# Mutating a helical minibinder against a Marinobacterium nucleotidyltransferase domain

The starting design is an 83-residue minibinder that lays three of its helices against a polymerase beta nucleotidyltransferase domain-containing protein from Marinobacterium nitratireducens. None of these binders has been made or assayed; the structures and binding effects are all computed.

Target sequence: MSDQDRLLERIEQLAQKNDNITVLWLYGSRAKGTAQPESDYDLAVAFRRFPDDAWDRRLQPELLALEWADELGMPTSRLSVADINHIPLTLAHSIIRDGKVLLANDRLRLAREENRITSMWELDHEYHKRQFGDV

Starting binder sequence: MERDLYFSALYEFLEARLEAARRRRGMSEEHFEIVKLVLQRQFEKLDPDDPEEVEDFFELVSGDDEGLERLFDRVTEVLRRRR

Structure prediction before any mutation:
């Protein structure tokens, strides 16, 4: 079992213990199979609950990354977490297209995020004629 | 190109504010580097084509220092749990 496989198993276990995590993805070079040993671990999460405060919501994935890096004994710079609901569309689309689902405690949520991001992506490329026609 | 210049200027502004806050709080270099990383990651996730999002971020971290102080406090809380 490789060091990466062991680390990903530990990450999955951390996510399973966190009831605020419904879906976890691996993305970036490690999901694409182009990673080097020193490459970062890029993760994305679908959170169940969000803080009301906008700044706290932005910090939510960052604080999770910091906690997990500490638990795993990793430098903070080597582990990142993205909030699938609060990232640019291009990044979100790449995650559902090329990423790997490490955990899906809520398969309905997974389907909703995939559909939302795909629909937004298609709308971005298939401008308004699909829905309204020319006026 | 315009987008790149805008982000460069905004990022330099945020770094300058972070340095000032570090001096006020007497923060260790290790903790400060973590705070900078968190802010940089959030900055990189902004949609440059959504000026309202960029403006909201700017107000959160720069208006009256409350945003930066909250960032420092949250990072410090997590690091304290490490003992």
């Amino acid at each position: 079992m490789s060091d990466q496989d062991r680390l990903l198993e530990r990450i999955e276990q951390l996510a399973q213990k966190n009831d605020n995590i419904t879906v976890l993805w691996l993305y970036g070079s490690r999901a694409k199979g182009t990673a080097q040993p020193e490459s970062d671990y890029d993760l994305a999460v679908a959170f169940r609950r969000f803080p009301d405060d906008a700044w706290d919501r932005r910090l939510q994935p960052e604080l999770l990354a910091l906690e997990w890096a500490d638990e795993l004994g990793m430098p903070t710079s080597r582990l990142s977490v993205a909030d699938i609901n609060h990232i640019p569309l291009t990044l979100a689309h790449s995650i559902i297209r090329d990423g790997k689902v490490l955990l899906a405690n809520d398969r309905l949520r997974l389907a909703r995020e995939e559909n939302r991001i795909t629909s937004m992506w298609e709308l971005d490329h298939e401008y308004h004629k699909r829905q309204f026609g020319d006026v | 190109m315009e987008r790149d210049l805008y982000f460069s200027a905004l990022y330099e502004f945020l770094e300058a504010r972070l340095e000032a806050a570090r001096r006020r709080r007497g923060m260790s270099e290790e903790h400060f580097e973590i705070v900078k990383l968190v802010l940089q990651r959030q900055f990189e996730k902004l949609d440059p084509d959504d000026p309202e999002e960029v403006e909201d971020f700017f107000e959160l971290v720069s208006g009256d220092d409350e945003g930066l102080e909250r960032l420092f406090d949250r990072v410090t809380e997590v690091l304290r749990r490490r003992r």

Binder helix 2 crosses target E62 and reaches the strand around target S80. Helix 3 covers target W55 and R58. Helix 4 runs along the same target helix, meeting W55, L59, L63 and L66, while its arginines pair with target D53, D56, E67 and D70.

Each variant is built on the reference, the best design so far, and compared with it. Mutations always refer to the binder.

## E53→M + R82→M

Binder E53, in helix 3, forms a salt bridge with target R58, and R82, in helix 4, forms one with target D70. Judged against the reference, the pair confers no appreciable change in predicted binding. M53 meets target P88, and M82 lies against target L66 and D70. Either the bridges contribute little or the new packing compensates. The starting design remains the reference.

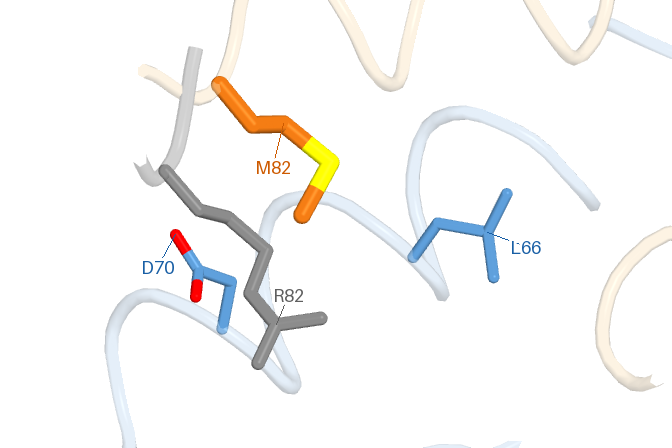
R82→M beside target L66 and D70, with the old side chain gray, the new one orange and target residues blue. Throughout, dashed lines are the polar contacts of just the one model drawn; the description keeps to bonds found in a majority of the models.

## E53→W + R70→Y

Binder E53 pairs with target R58, while R70, in helix 4, bridges to target D53 and leans on W55. Swapping in these aromatics is expected to leave a weaker binder. W53 rests on target R58, and Y70 touches target W55 and hydrogen-bonds to D56. Both original salt bridges go, and binder F57 and V61 lose target W55, so disturbed packing may add to the cost.

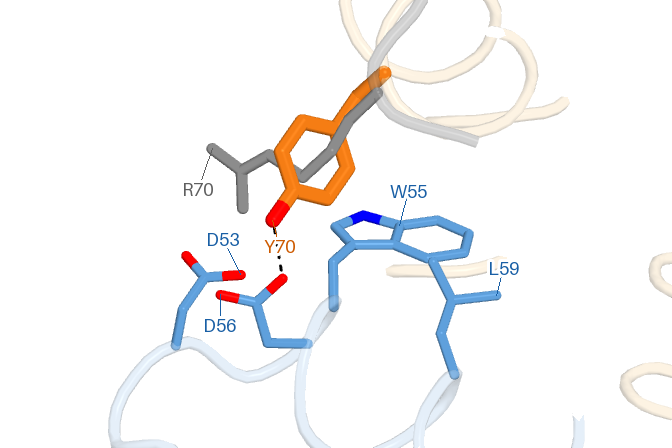
R70→Y with target D53, W55, D56 and L59.

## L79→M + R81→I

In binder helix 4, L79 touches target L66 and R81 pairs with target E67. The mutations have essentially no effect on predicted binding. Neither new side chain holds a steady contact, which suggests that both original interactions are dispensable. The reference stands.

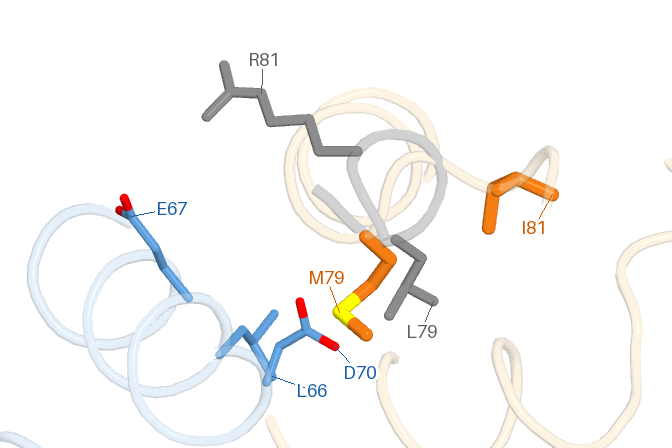
L79→M + R81→I with target L66, E67 and D70.

## L71→N

Binder L71, in helix 4, sits against target W55 and L59. Predicted binding after this mutation is far worse than that of the reference. N71 reaches only L59, and target W55 also loses its contact with binder V61 and its hydrogen bond to the binder G67 backbone. A polar amide probably pays to shed water here while covering the indole poorly.

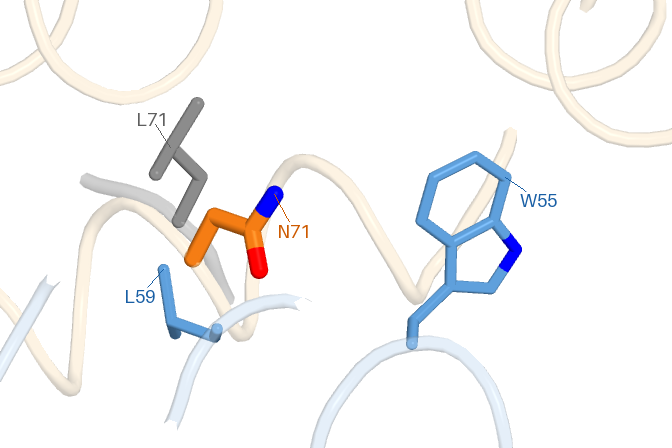
L71→N with target W55 and L59.

## L46→Y + R81→V

Binder L46, in a loop, grazes target R58 and P88, and R81 bridges to target E67. In this variant, modelled recognition of the target is poorer. Y46 only brushes target P88, V81 has no stable partner, and binder V61 loses target W55. Since the R81 bridge was dispensable earlier, the bulky tyrosine is the likelier cause, though it is not isolated.

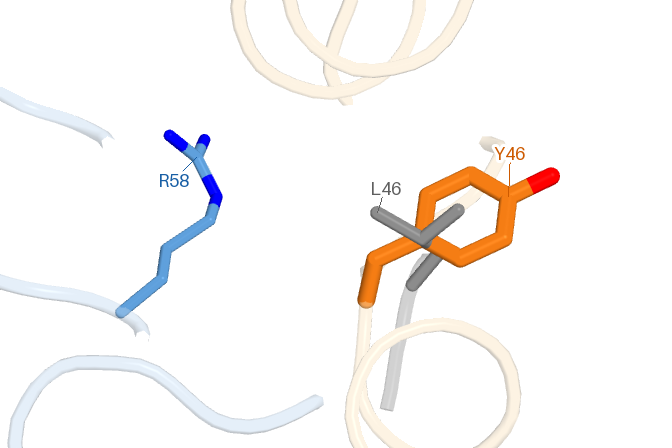
L46→Y near target R58.

## R41→M + F57→A

Binder R41, in helix 2, lies across target E62 and S80 and hydrogen-bonds to the backbone of target T76, S77 and L79. Binder F57, in helix 3, covers target W55 and R58. Relative to the reference, the pair confers greatly diminished predicted binding, and the binder cannot be placed reliably. Methionine cannot donate those hydrogen bonds, and alanine gives up the ring; either loss could be responsible.

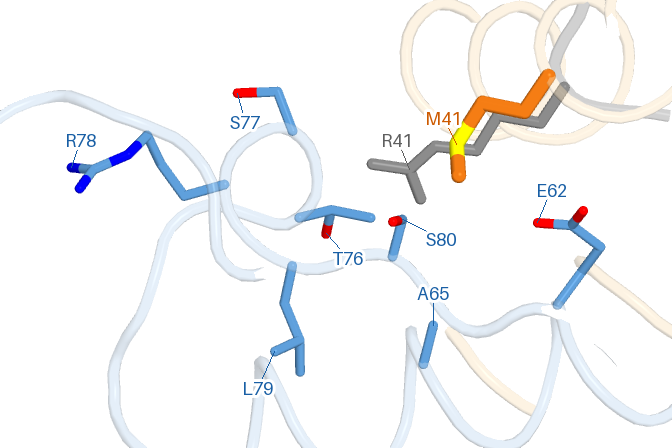
R41→M, with the variant laid onto the earlier design's pose, among target E62, A65 and T76 through S80.

## L71→N + R82→Q

Binder L71 contacts target W55 and L59, and R82 pairs with target D70. Swapping in the two amides should, by prediction, leave a much weaker binder. The pose is too uncertain to read contacts from. L71→N was very costly alone, so it probably explains this result too.

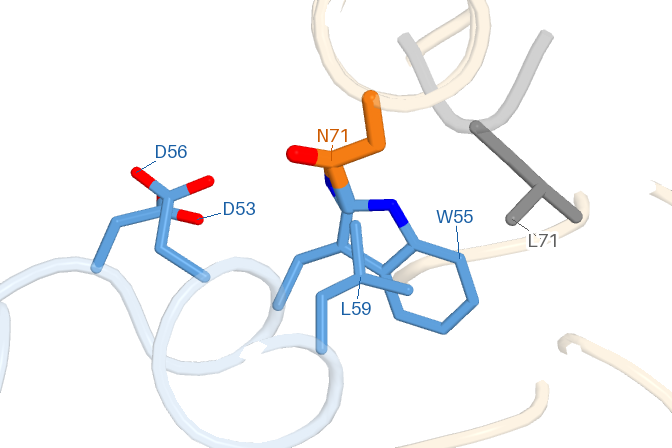
L71→N with target D53, W55, D56 and L59.

## R74→Y + R81→N

Binder R74, in helix 4, bridges to target D56 and touches L63, while R81 pairs with target E67. The mutations weaken predicted binding. Y74 hydrogen-bonds to target D56 and meets L59 and L63, but N81 makes no lasting contact. A neutral hydroxyl may be a poor substitute for a positive charge beside that aspartate.

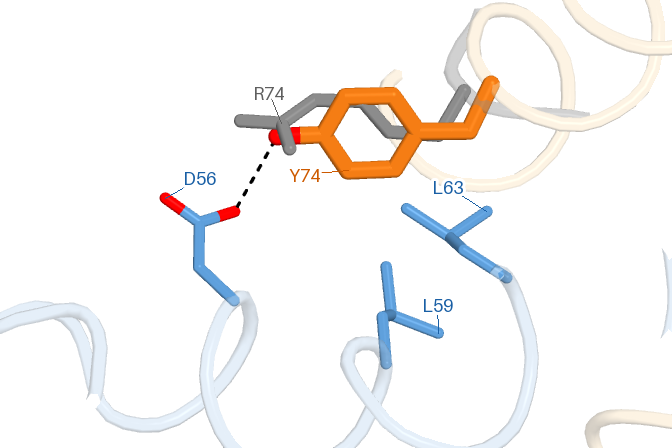
R74→Y with target D56, L59 and L63.

## R74→K + R82→M

The same two kinds of contact are involved: binder R74 pairs with target D56 and touches L63, and R82 pairs with target D70. Computed binding afterward is on par with that of the reference. K74 keeps the bridge and meets target L59, while M82 lies on target L66 and D70. This fits a need for positive charge at 74 more than for arginine itself. Neither mutation is kept.

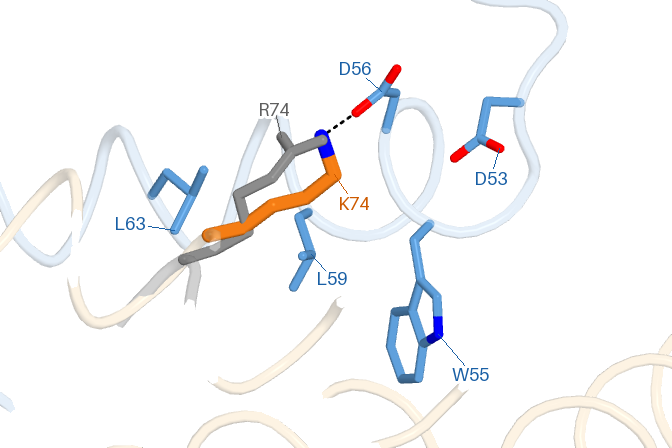
R74→K with target D53, W55, D56, L59 and L63.

## V38→I + L71→Y

Binder V38, in helix 2, touches target E62, and L71 touches target W55 and L59. Recognition of the target is predicted to be poorer in this variant. I38 adds target L66 and Y71 keeps both of leucine's partners, but binder V61 and G67 lose target W55, as they did with asparagine at 71. The site may need leucine's shape, although I38 could share the blame.

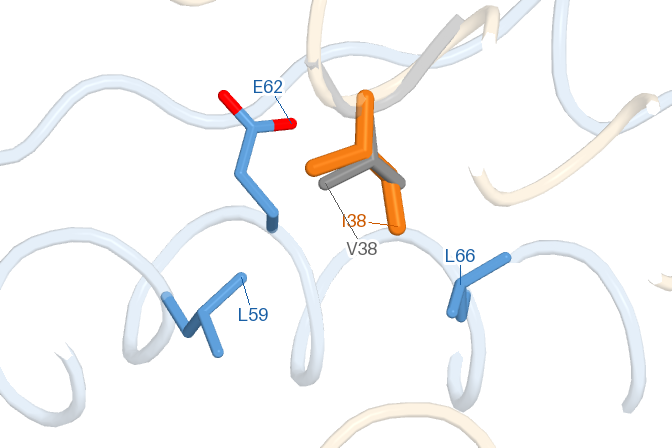
V38→I with target L59, E62 and L66.

## Q42→M + E44→D

In binder helix 2, Q42 lies against target R58 and E62, hydrogen-bonding to the backbone of the first and to the second, while E44 has no steady partner. Judged against the reference, the pair confers improved predicted binding. M42 contacts target W55, R58, L59 and E62, and D44 stays off the interface. Methionine plausibly gains more by reaching the hydrophobic patch than it loses in hydrogen bonds, though it is not tested alone. This variant becomes the reference.

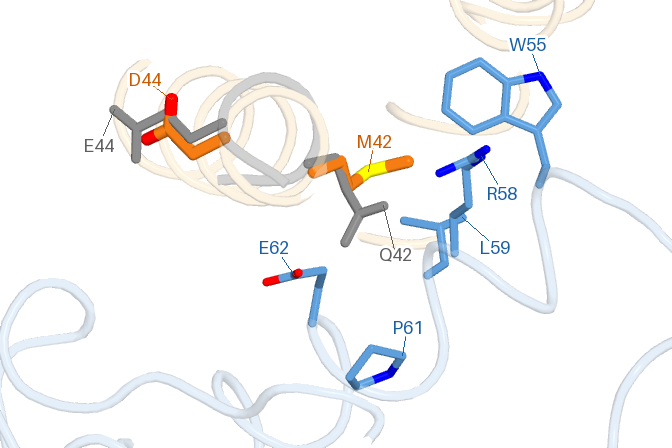
Q42→M + E44→D with target W55, R58, L59, P61 and E62.

## R70→Y + L71→H

Binder R70 now bridges to target D53 and D56, and both it and L71 rest on target W55. Swapping in tyrosine and histidine is expected to leave a weaker binder. Y70 merely skims target D56, while H71 hydrogen-bonds to target D53 and touches W55 and L59. The lost charge and the more polar residue at 71 may both matter, and binder V61 again loses target W55.

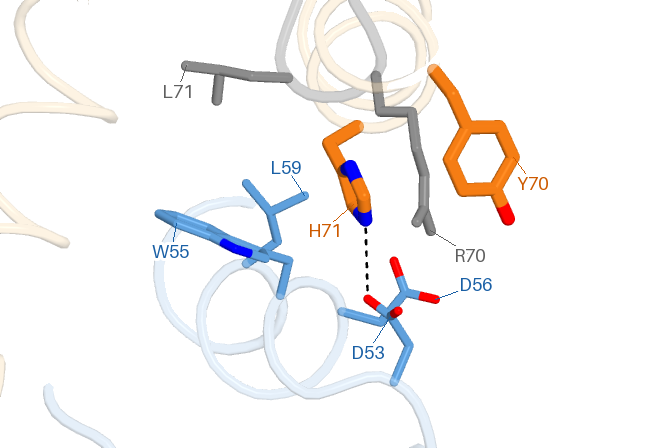
R70→Y + L71→H with target D53, W55, D56 and L59.

## L37→P + E53→F

Binder L37, in helix 2, touches target T76 and S77, and E53 pairs with target R58. These mutations weaken predicted binding. P37 loses its contacts and F53 hardly reaches target R58. Proline probably distorts the helix, since binder I34 and V38 also lose contacts and R41 loses its hydrogen bond to target T76.

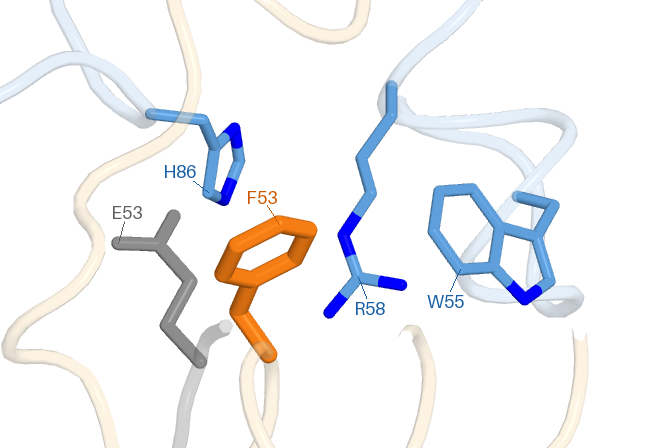
E53→F with target W55, R58 and H86.

## H31→D + R82→Q

Binder H31, in helix 2, has no steady target contact, and R82 bridges to target D70. Predicted binding after these mutations is better than that of the reference. Q82 stays against target D70 and hydrogen-bonds to the target L66 backbone, while binder L68 gains target W55. The new bond may help, but D31, though it makes no contact, could act indirectly. Both are carried forward.

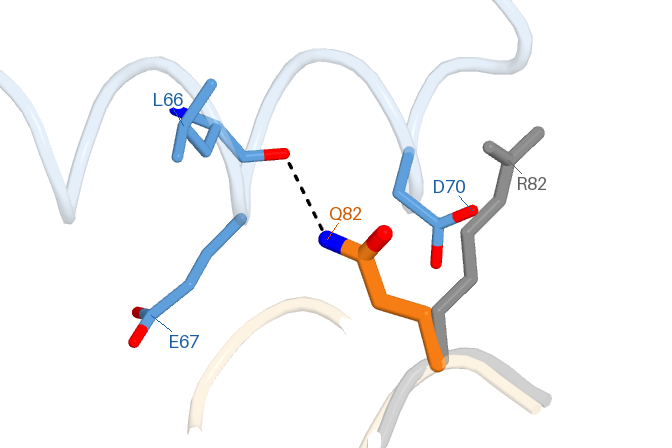
R82→Q with target L66, E67 and D70.

## M42→W

Binder M42 spans target W55, R58, L59 and E62. In the tryptophan variant, modelled recognition is poorer. W42 keeps only target W55 and R58, and binder K45 loses its hydrogen bond to the target V81 backbone. A rigid indole apparently cannot follow the surface as methionine does.

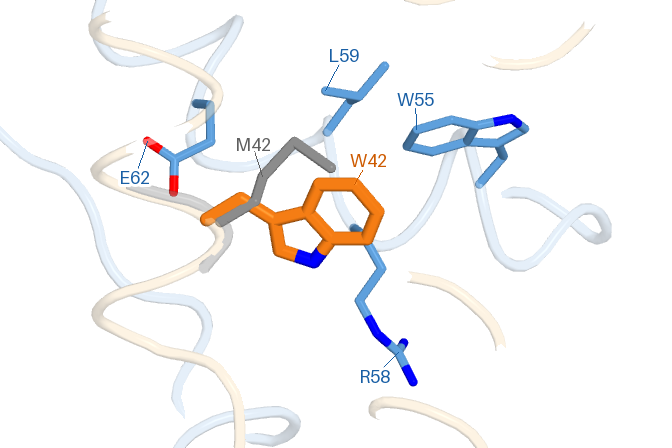
M42→W with target W55, R58, L59 and E62.

## L46→V

Binder L46 makes glancing contact with target R58 and P88. Against the reference, valine confers improved predicted binding. Its own contacts are just as faint, so they do not explain the gain. Nearby, binder D47 now hydrogen-bonds to the target L89 backbone and binder E53 to target H86, so the smaller side chain may let the loop settle. This variant becomes the reference.

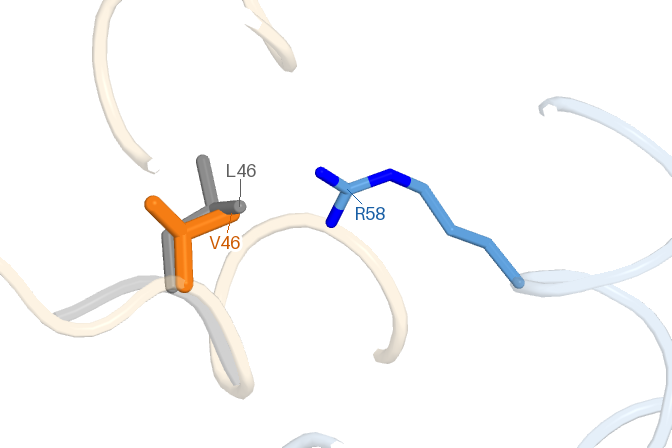
L46→V near target R58.

## I34→M + L60→F

Binder I34, in helix 2, touches target L66, and L60, in helix 3, touches target A54 and W55. Swapping in these residues is predicted to leave a weaker binder. M34 shifts to target T76 and F60 keeps only target W55. Binder V61 loses W55 too, and the new D47 and E53 hydrogen bonds disappear, suggesting that one or both replacements displace the binder.

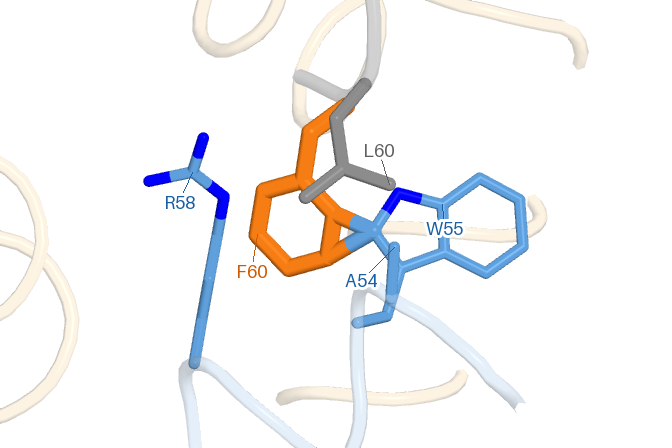
L60→F with target A54, W55 and R58.

## What the target asks of a binder

The best design carries H31→D + Q42→M + E44→D + L46→V + R82→Q. It is predicted to bind far better than the start, with a confidently modelled interface.

Final binder sequence: MERDLYFSALYEFLEARLEAARRRRGMSEEDFEIVKLVLQRMFDKVDPDDPEEVEDFFELVSGDDEGLERLFDRVTEVLRRQR

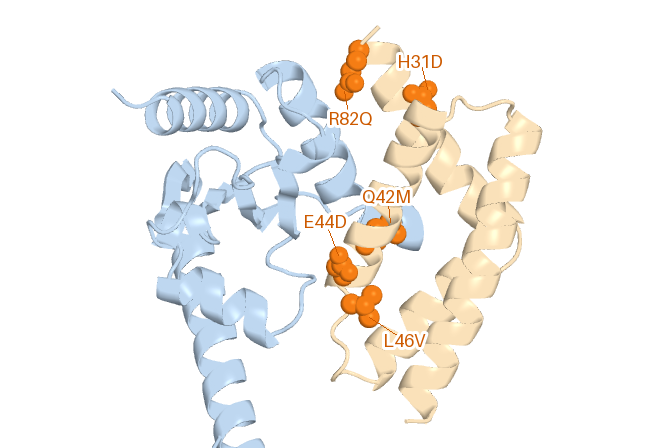
The final complex, with the target pale blue, the binder pale orange and side chains that differ from the start as orange spheres.

The predictions favor well-fitted nonpolar side chains around target W55 and L59: flexible methionine at binder position 42 and leucine at 71, supported by L60 and V61. Every variant that loses the V61 contact with target W55 fares worse. Binder R41, which bonds to the target backbone, and F57, over target R58, are worth keeping, though they were only changed together. Binder K45 holds target E62 but was never mutated.

Positive charge appears favored at binder 70 and 74, facing target D53 and D56, with lysine acceptable at 74. The salt bridges from binder 53, 81 and 82 look more negotiable. The best design has glutamine at 82, and the loop does best with a compact valine at 46.

The predictions argue against asparagine at binder 71 and tryptophan at 42 and, less directly, against proline within helix 2. More bulk is no general remedy, since every variant that introduces an aromatic ring is predicted to bind less well.